# Designing a helical minibinder against a phasin

The starting design is a 93-residue minibinder whose two helices lie along a largely helical phasin family protein from Methylobacterium sp. BTF04. Every structure and binding outcome here is a computational prediction, and none comes from an assay.

Target sequence: MQMMLKSVEAVSKTAQTAGIEWADFAKQSLQHSATAMRELAKARDPKTALQIQAEYLKGSYERMTAQAKFIGELYSGLAKDMTKDLAKGAPAGVTLPAIA

Starting binder sequence: SKKKKKKKKEKLIKFLKFIKFNLPIILLEAIANFEQGAKFLDAGLENKSPKEKKKIKKKFDKEPGPLLIELIKEFFEDQKNFDKEIKEEEKKE

The two are predicted to dock like this:
């Protein structure tokens, strides 16, 4: 009972954190799009317009990659915390596998 | 000289149409990002009290909502100005 409640709380808290972090990522991505739109609307030669689009795509890719890494680390930490909690509640002689 | 002028005119019109076409693509991505942010925020706040939800959502609305409205207004003004520029260039000669 107690161990199950701890696990549900850990999963719920991690999901809340991930949801808030994805919302913040979406806000930052909107700001990134705003900059690109405003710069593109002012561009008056093809070289500048292509540079703005390339920088927008590069920035979007870098931001998404960084966010995916952060979320992956968040859930990896959850998995490690759950394994540690199970080890503390485990009966004598029981060993739990390591989670990498 | 007339051939060179006509080629420059056609190139400018093509460029203005290119920009006019690409702006809505970025705007749609901005709208999609805003919608996804709202969905993720709701999911992340599911177990929060109504008071806490309102406080967090108000922070989000203060920054991304007004920016998105601003972008939509700028988009329509830019589209109107590009249409005007293209029409004016087409009337030269």
């Amino acid at each position: 009972m107690q161990m199950m409640l701890k696990s549900v709380e850990a999963v719920s808290k991690t999901a809340q954190t991930a949801g808030i972090e994805w919302a913040d990522f979406a806000k930052q991505s909107l700001q990134h799009s705003a900059t690109a739109m405003r710069e593109l609307a002012k561009a008056r030669d093809p070289k500048t317009a292509l540079q703005i689009q390339a920088e927008y795509l590069k920035g979007s890719y870098e931001r998404m990659t960084a966010q995916a890494k952060f979320i992956g680390e968040l859930y990896s930490g959850l998995a490690k915390d759950m394994t540690k909690d199970l080890a503390k509640g485990a009966p004598a002689g029981v060993t739990l596998p390591a989670i990498a | 000289s007339k051939k060179k002028k006509k080629k420059k005119k056609e190139k400018l019109i093509k460029f203005l149409k290119f920009i006019k076409f690409n702006l809505p693509i970025i705007l749609l991505e901005a709208i999609a990002n805003f919608e996804q942010g709202a969905k993720f925020l709701d999911a992340g706040l599911e177990n929060k009290s109504p008071k806490e939800k309102k406080k967090i959502k108000k922070k989000f609305d203060k920054e991304p909502g007004p920016l998105l409205i601003e972008l939509i207004k700028e988009f329509f003004e830019d589209q109107k100005n590009f249409d005007k520029e293209i029409k004016e260039e087409e009337k030269k000669e």

In the binder's first helix, F15 rests on the target loop around R44, while I19, L23, I26 and L27 cover a stretch that includes target M37 and L40. Binder E29 hydrogen-bonds to target Y56. The second helix lays F60, L67, L68, L71 and F75 along the target from A23 to M37 and forms salt bridges with target K27, R38 and R44. The starting design is the first running best, and each variant is built on the running best of the moment.

## 1. G44N

With G44N engineered into the binder, the target is predicted to find it a looser partner. Glycine in the first helix only grazes target A15, Q16 and G19. Asparagine packs on G19 and hydrogen-bonds to the Q16 backbone, but those gains may not repay the cost of fitting a side chain so close to the target helix. Glycine stays.

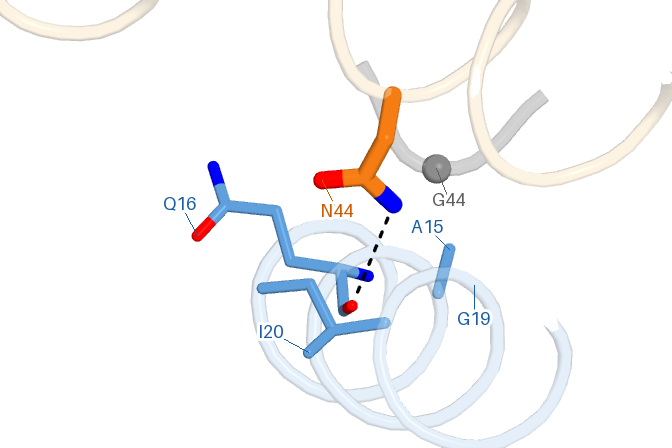
G44N beside target A15, Q16, G19 and I20, with the old side chain gray, the new one orange and target residues blue. Only one of the repeated predictions is pictured each time, with dashes for its possible hydrogen bonds; only those that persist from model to model count as bonds in the text.

## 2. L23I/L27I

L23I/L27I is a computed regression from the running best. Both first-helix positions still touch target M37, but position 23 trades target L40 for A41, and neighboring binder I26 loses M37. Isoleucine branches closer to the backbone than leucine and may fit this patch less well. Both leucines stay.

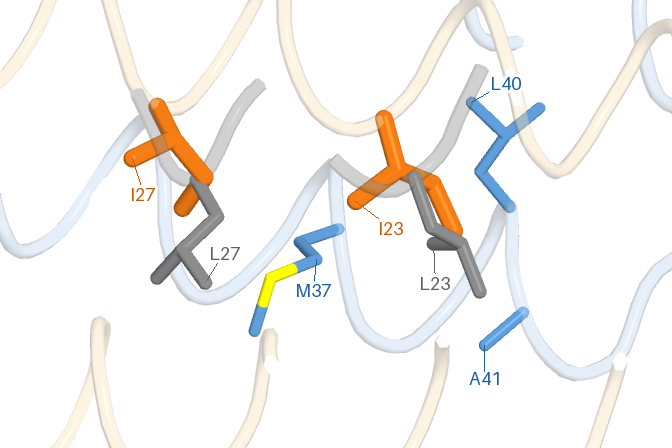
L23I/L27I near target M37, L40 and A41.

## 3. L45V/K58E

The predicted effect of L45V/K58E on binding is neutral. Neither original residue has a steady target contact. Afterward, valine merely brushes target Q16 and glutamate remains out of contact, so the pair changes little and is set aside.

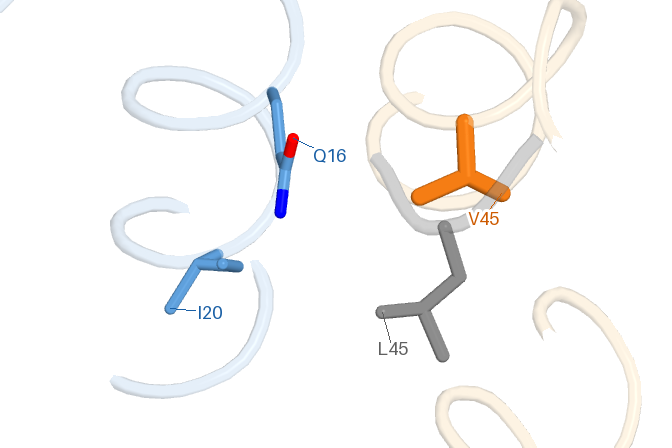
L45V near target Q16 and I20.

## 4. F18W/N22A

The modelled affinity conferred by F18W/N22A exceeds that of the running best. In the first helix, F18 packs on target Q53 and N22 hydrogen-bonds to it. Their replacements touch Q53 only lightly, with alanine also grazing target L40. The contacts do not explain the gain, although alanine generally favors a helix more than asparagine does. Both substitutions are carried forward.

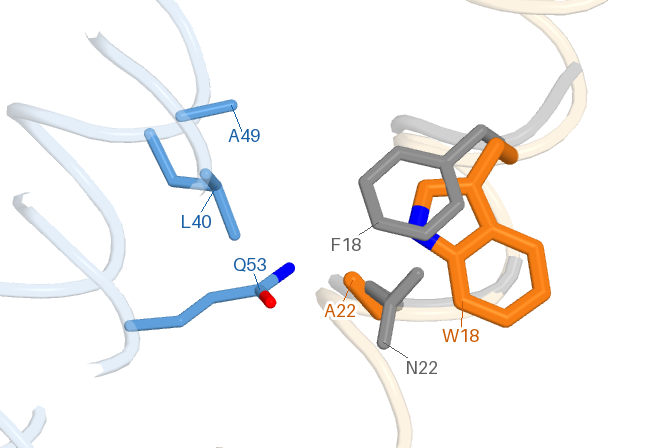
F18W/N22A near target L40, A49 and Q53.

## 5. F60I/E74Q

Engagement with the target likely fades in the F60I/E74Q variant. On the second helix, isoleucine preserves phenylalanine's contact with target A23. Neutral glutamine, however, gives up the salt bridge to target R38, and binder E70 loses its bridge as well. Lost charge pairing or the smaller side chain at 60 could be responsible. Neither substitution is kept.

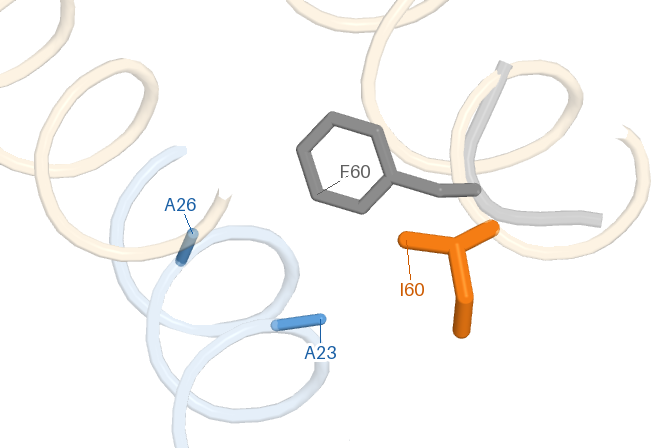
F60I near target A23 and A26.

## 6. L27I/E29P

L27I/E29P is predicted to render the binder far less potent at binding the target. No reliable bound arrangement emerges. Previously, L27 touched target M37 and E29 hydrogen-bonded to target Y56. Proline cannot supply that bond and disrupts helices, making it the likelier cause, especially since variant 2 still docked with L27I. The pair is discarded.

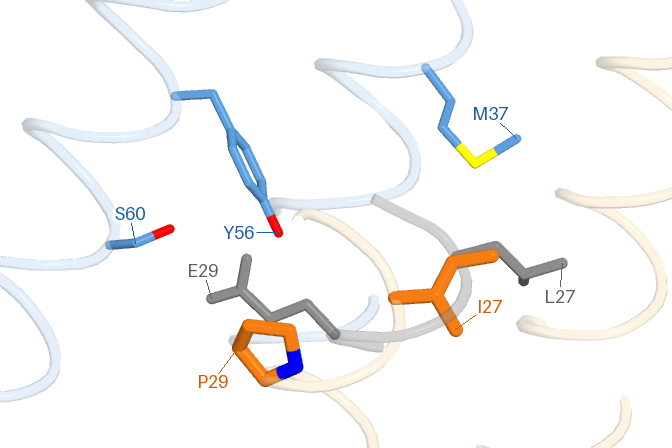
L27I/E29P laid onto the earlier design's pose, near target M37, Y56 and S60.

## 7. F15L

Given F15L, the binder is expected to be a tighter partner for the target. Phenylalanine spans target A43 through P46 and reaches A49, whereas leucine touches just R44, D45 and P46. Binder L16 now packs on R44, and binder N47 hydrogen-bonds to target S12. The smaller side chain may let the first helix settle better against the loop. F15L joins the running best.

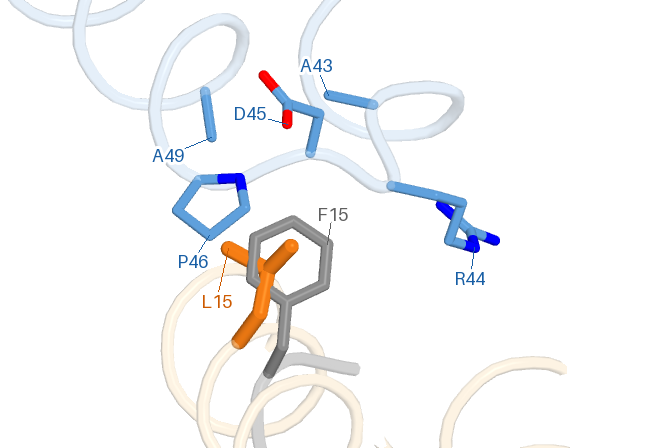
F15L against target A43, R44, D45, P46 and A49.

## 8. F82M

In the predictions, F82M brings no appreciable change from the running best. Phenylalanine, late in the second helix, packs on target A41. Methionine only skims target R44, but binder D78 picks up A41, perhaps compensating. F82 is retained.

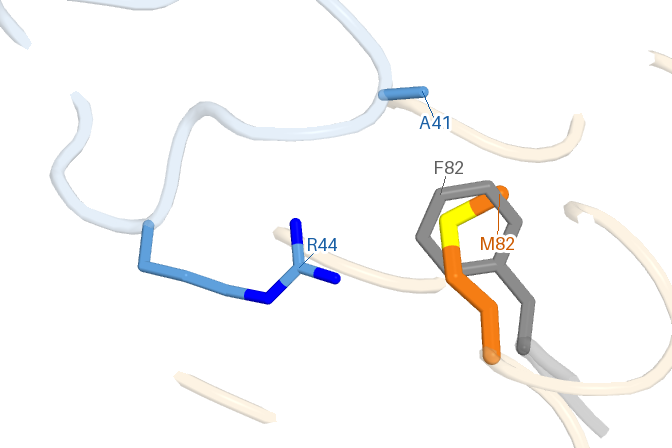
F82M near target A41 and R44.

## 9. L16Q

The computed effect of L16Q on binding is negative. Leucine packs on target R44, while glutamine finds no lasting contact, and adjacent binder L15 loses target P46. Arginine has a hydrocarbon stem beneath its charged tip, which plausibly suits a nonpolar neighbor. L16 stays.

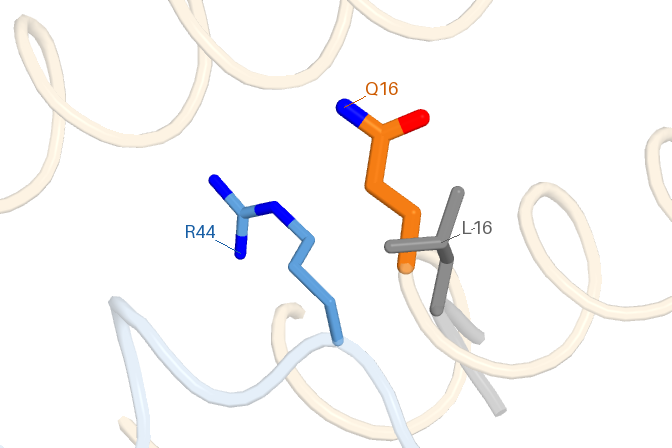
L16Q beside target R44.

## 10. G37I

The predicted affinity with G37I roughly equals that of the running best. Glycine in the first helix lies lightly against target W22, A23 and A26, and isoleucine packs on A26 and K27. Meanwhile binder E29 stops packing on target Y56, and binder N47 loses its bond to target S12. Gains and losses appear to cancel, and glycine remains.

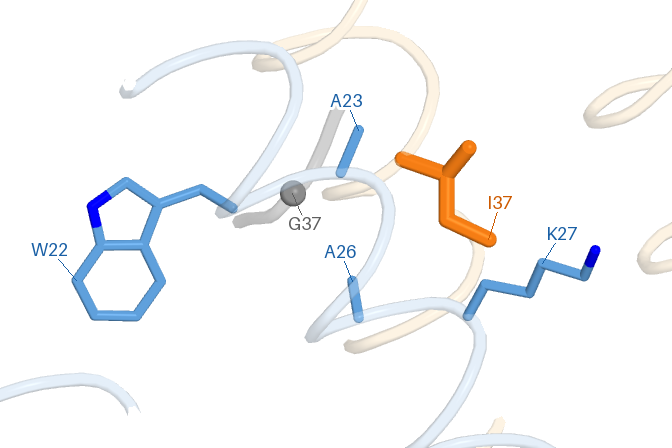
G37I near target W22, A23, A26 and K27.

## 11. F60S

The F60S variant's engagement with the target likely fades sharply. Phenylalanine covers target A23 and A26, whereas serine scarcely reaches A23. Small alanines leave room for a large nonpolar partner, and serine presumably leaves that space unfilled. This reading also fits the decline with isoleucine in variant 5, although E74Q accompanied it. F60 stays.

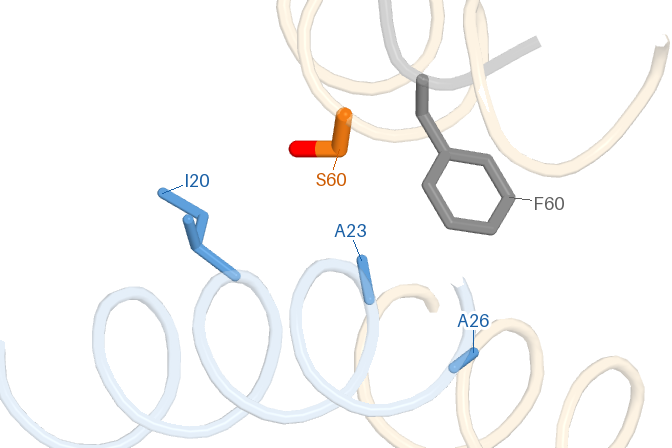
F60S near target I20, A23 and A26.

## 12. L23F/E63S

L23F/E63S leaves the binder much less potent at binding in the model. Phenylalanine keeps target M37 but loses L40, and serine gives up glutamate's packing and salt bridge with target K27. Binder L16 also loses target R44. The substitutions cannot be judged separately, but losing L40 echoes variant 2 and suggests that leucine's shape matters at 23. Neither is adopted.

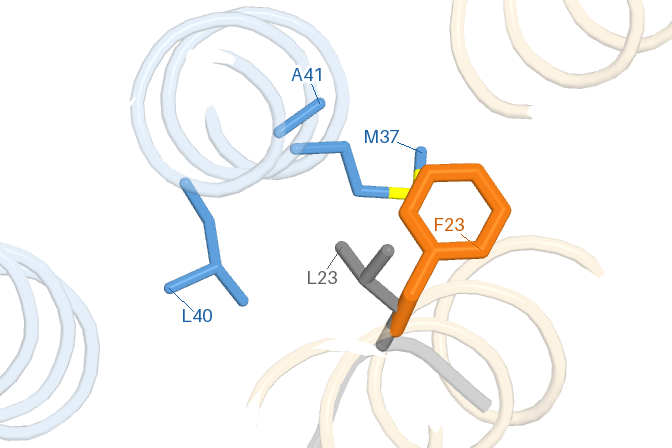
L23F near target M37, L40 and A41.

## 13. F40G/I56Y

If F40G/I56Y is introduced, the target is predicted to find a tighter partner. Glycine gives up most of phenylalanine's contact with target W22, which binder Q36 now packs against. On the second helix, I56 had no steady contact, but tyrosine packs on target I20 and hydrogen-bonds to target Q16. Binder E29 also gains a bond to target S60. Tyrosine's ring and hydroxyl suit such a mixed surface, though either substitution may drive the gain. Both are carried forward.

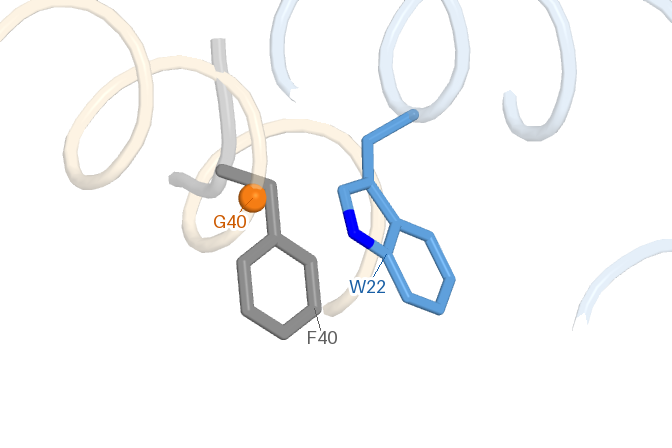
F40G beside target W22.

## 14. K87E

K87E is modelled as essentially no change from the running best. Near the end of the second helix, neither lysine nor glutamate holds a target contact, which probably explains why reversing the charge matters little. K87 remains.

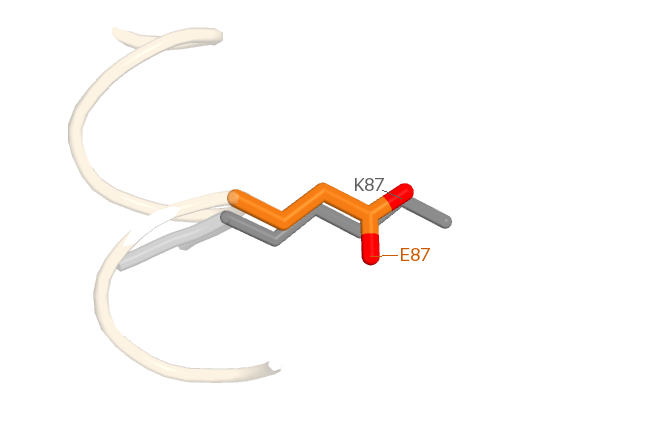
K87E, with no target residue close enough to draw.

## 15. A43K

The expected effect of A43K on binding is neutral. Alanine in the first helix makes no steady contact, and lysine only brushes target A15 and Q16. Binder K48 loses its hold on Q16, with little apparent cost. Alanine stays.

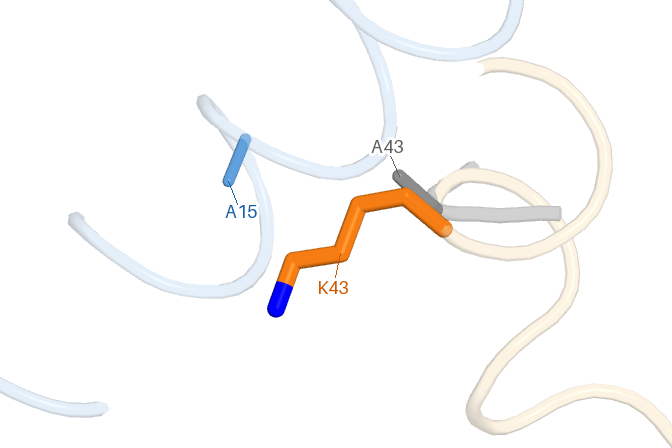
A43K near target A15, with the old binder laid onto the new pose.

## 16. N33K/L41Q

The affinity predicted for N33K/L41Q trails far behind that of the running best. In the first helix, N33 had packed on target F25 and S29, and L41 on target G19 and A23. The variant has no dependable docked structure. A long charged side chain at 33 or a polar one at 41 could each spoil close packing. Both are dropped.

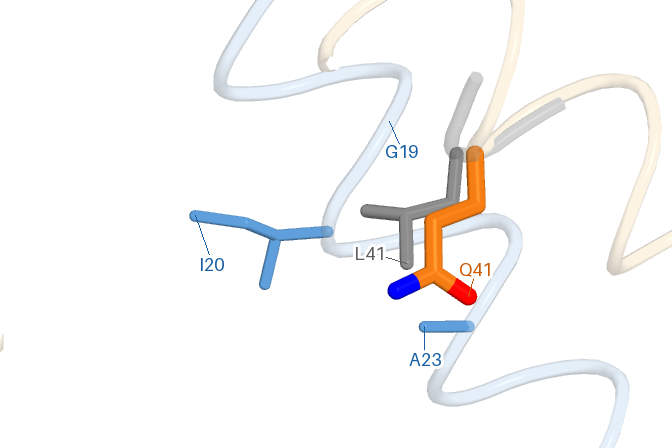
L41Q laid onto the earlier design's pose, near target G19, I20 and A23.

## 17. E85Q

With E85Q, engagement with the target likely remains steady. The second helix's salt bridge to target R44 becomes a hydrogen bond, suggesting that a polar partner suffices here. E85 is retained.

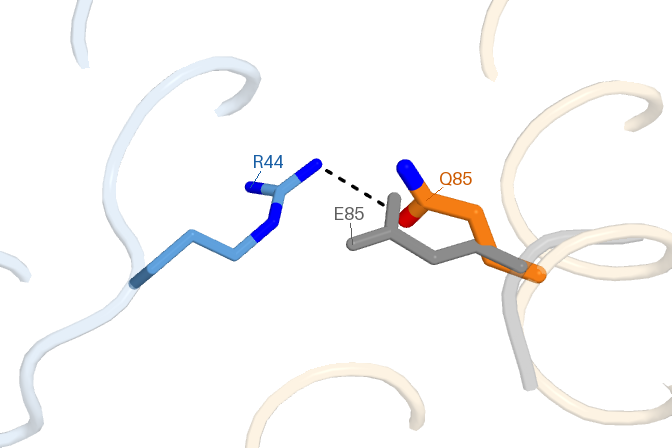
E85Q beside target R44.

## 18. P64V

P64V is predicted to make the binder more potent at binding the target. Proline packs on target K27, and valine reaches both A26 and K27. Binder L67 gains K27 and L71 gains target S33, while E63 loses its salt bridge to K27. Replacing proline restores a backbone amide hydrogen, which may steady the second helix while valine extends the nonpolar contact. P64V is kept.

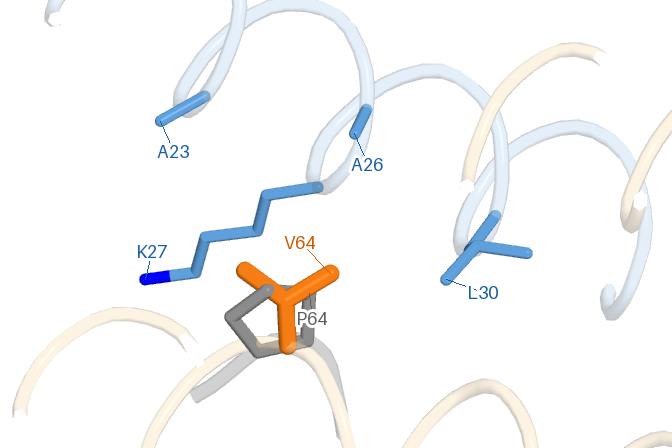
P64V near target A23, A26, K27 and L30.

## The resulting design

Variant 18 is the overall best, carrying F15L/F18W/N22A/F40G/I56Y/P64V. It is predicted to bind far better than the starting design, and its interface is modelled with confidence.

Final binder sequence: SKKKKKKKKEKLIKLLKWIKFALPIILLEAIANFEQGAKGLDAGLENKSPKEKKKYKKKFDKEVGPLLIELIKEFFEDQKNFDKEIKEEEKKE

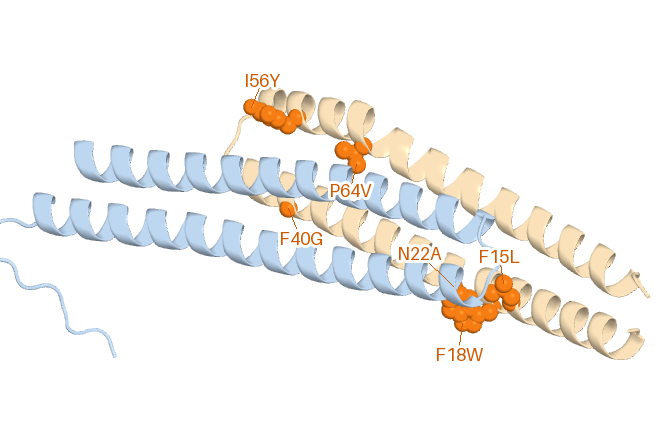
The final complex, with the target pale blue, the binder pale orange and side chains that differ from the start as orange spheres.

## What this target wants

The predictions favor a long nonpolar face. Binder leucines at 15 and 16 meet the target's R44 loop, and W18, introduced together with A22, lies against target A49, L50 and Q53. Binder I19, L23, I26, L71 and F75 cover the patch around target M37 and L40. Against target A23, A26 and K27, the preference is for a large aromatic at binder position 60 and valine over proline at 64.

Polar anchors flank this face. Binder E29 bonds to target Y56 and S60, and binder Y56, introduced together with G40, reaches target Q16 and I20. Either glutamate or glutamine at binder position 85 serves target R44.

The predictions argue against polar replacements at binder positions 16 and 60 and against asparagine in place of G44. Paired substitutions add more tentative warnings against proline at 29, reshaping L23, disturbing N33 and L41, and removing the charge at 74. An added contact does not by itself improve predicted binding, and the substitutions tried away from the interface make little difference.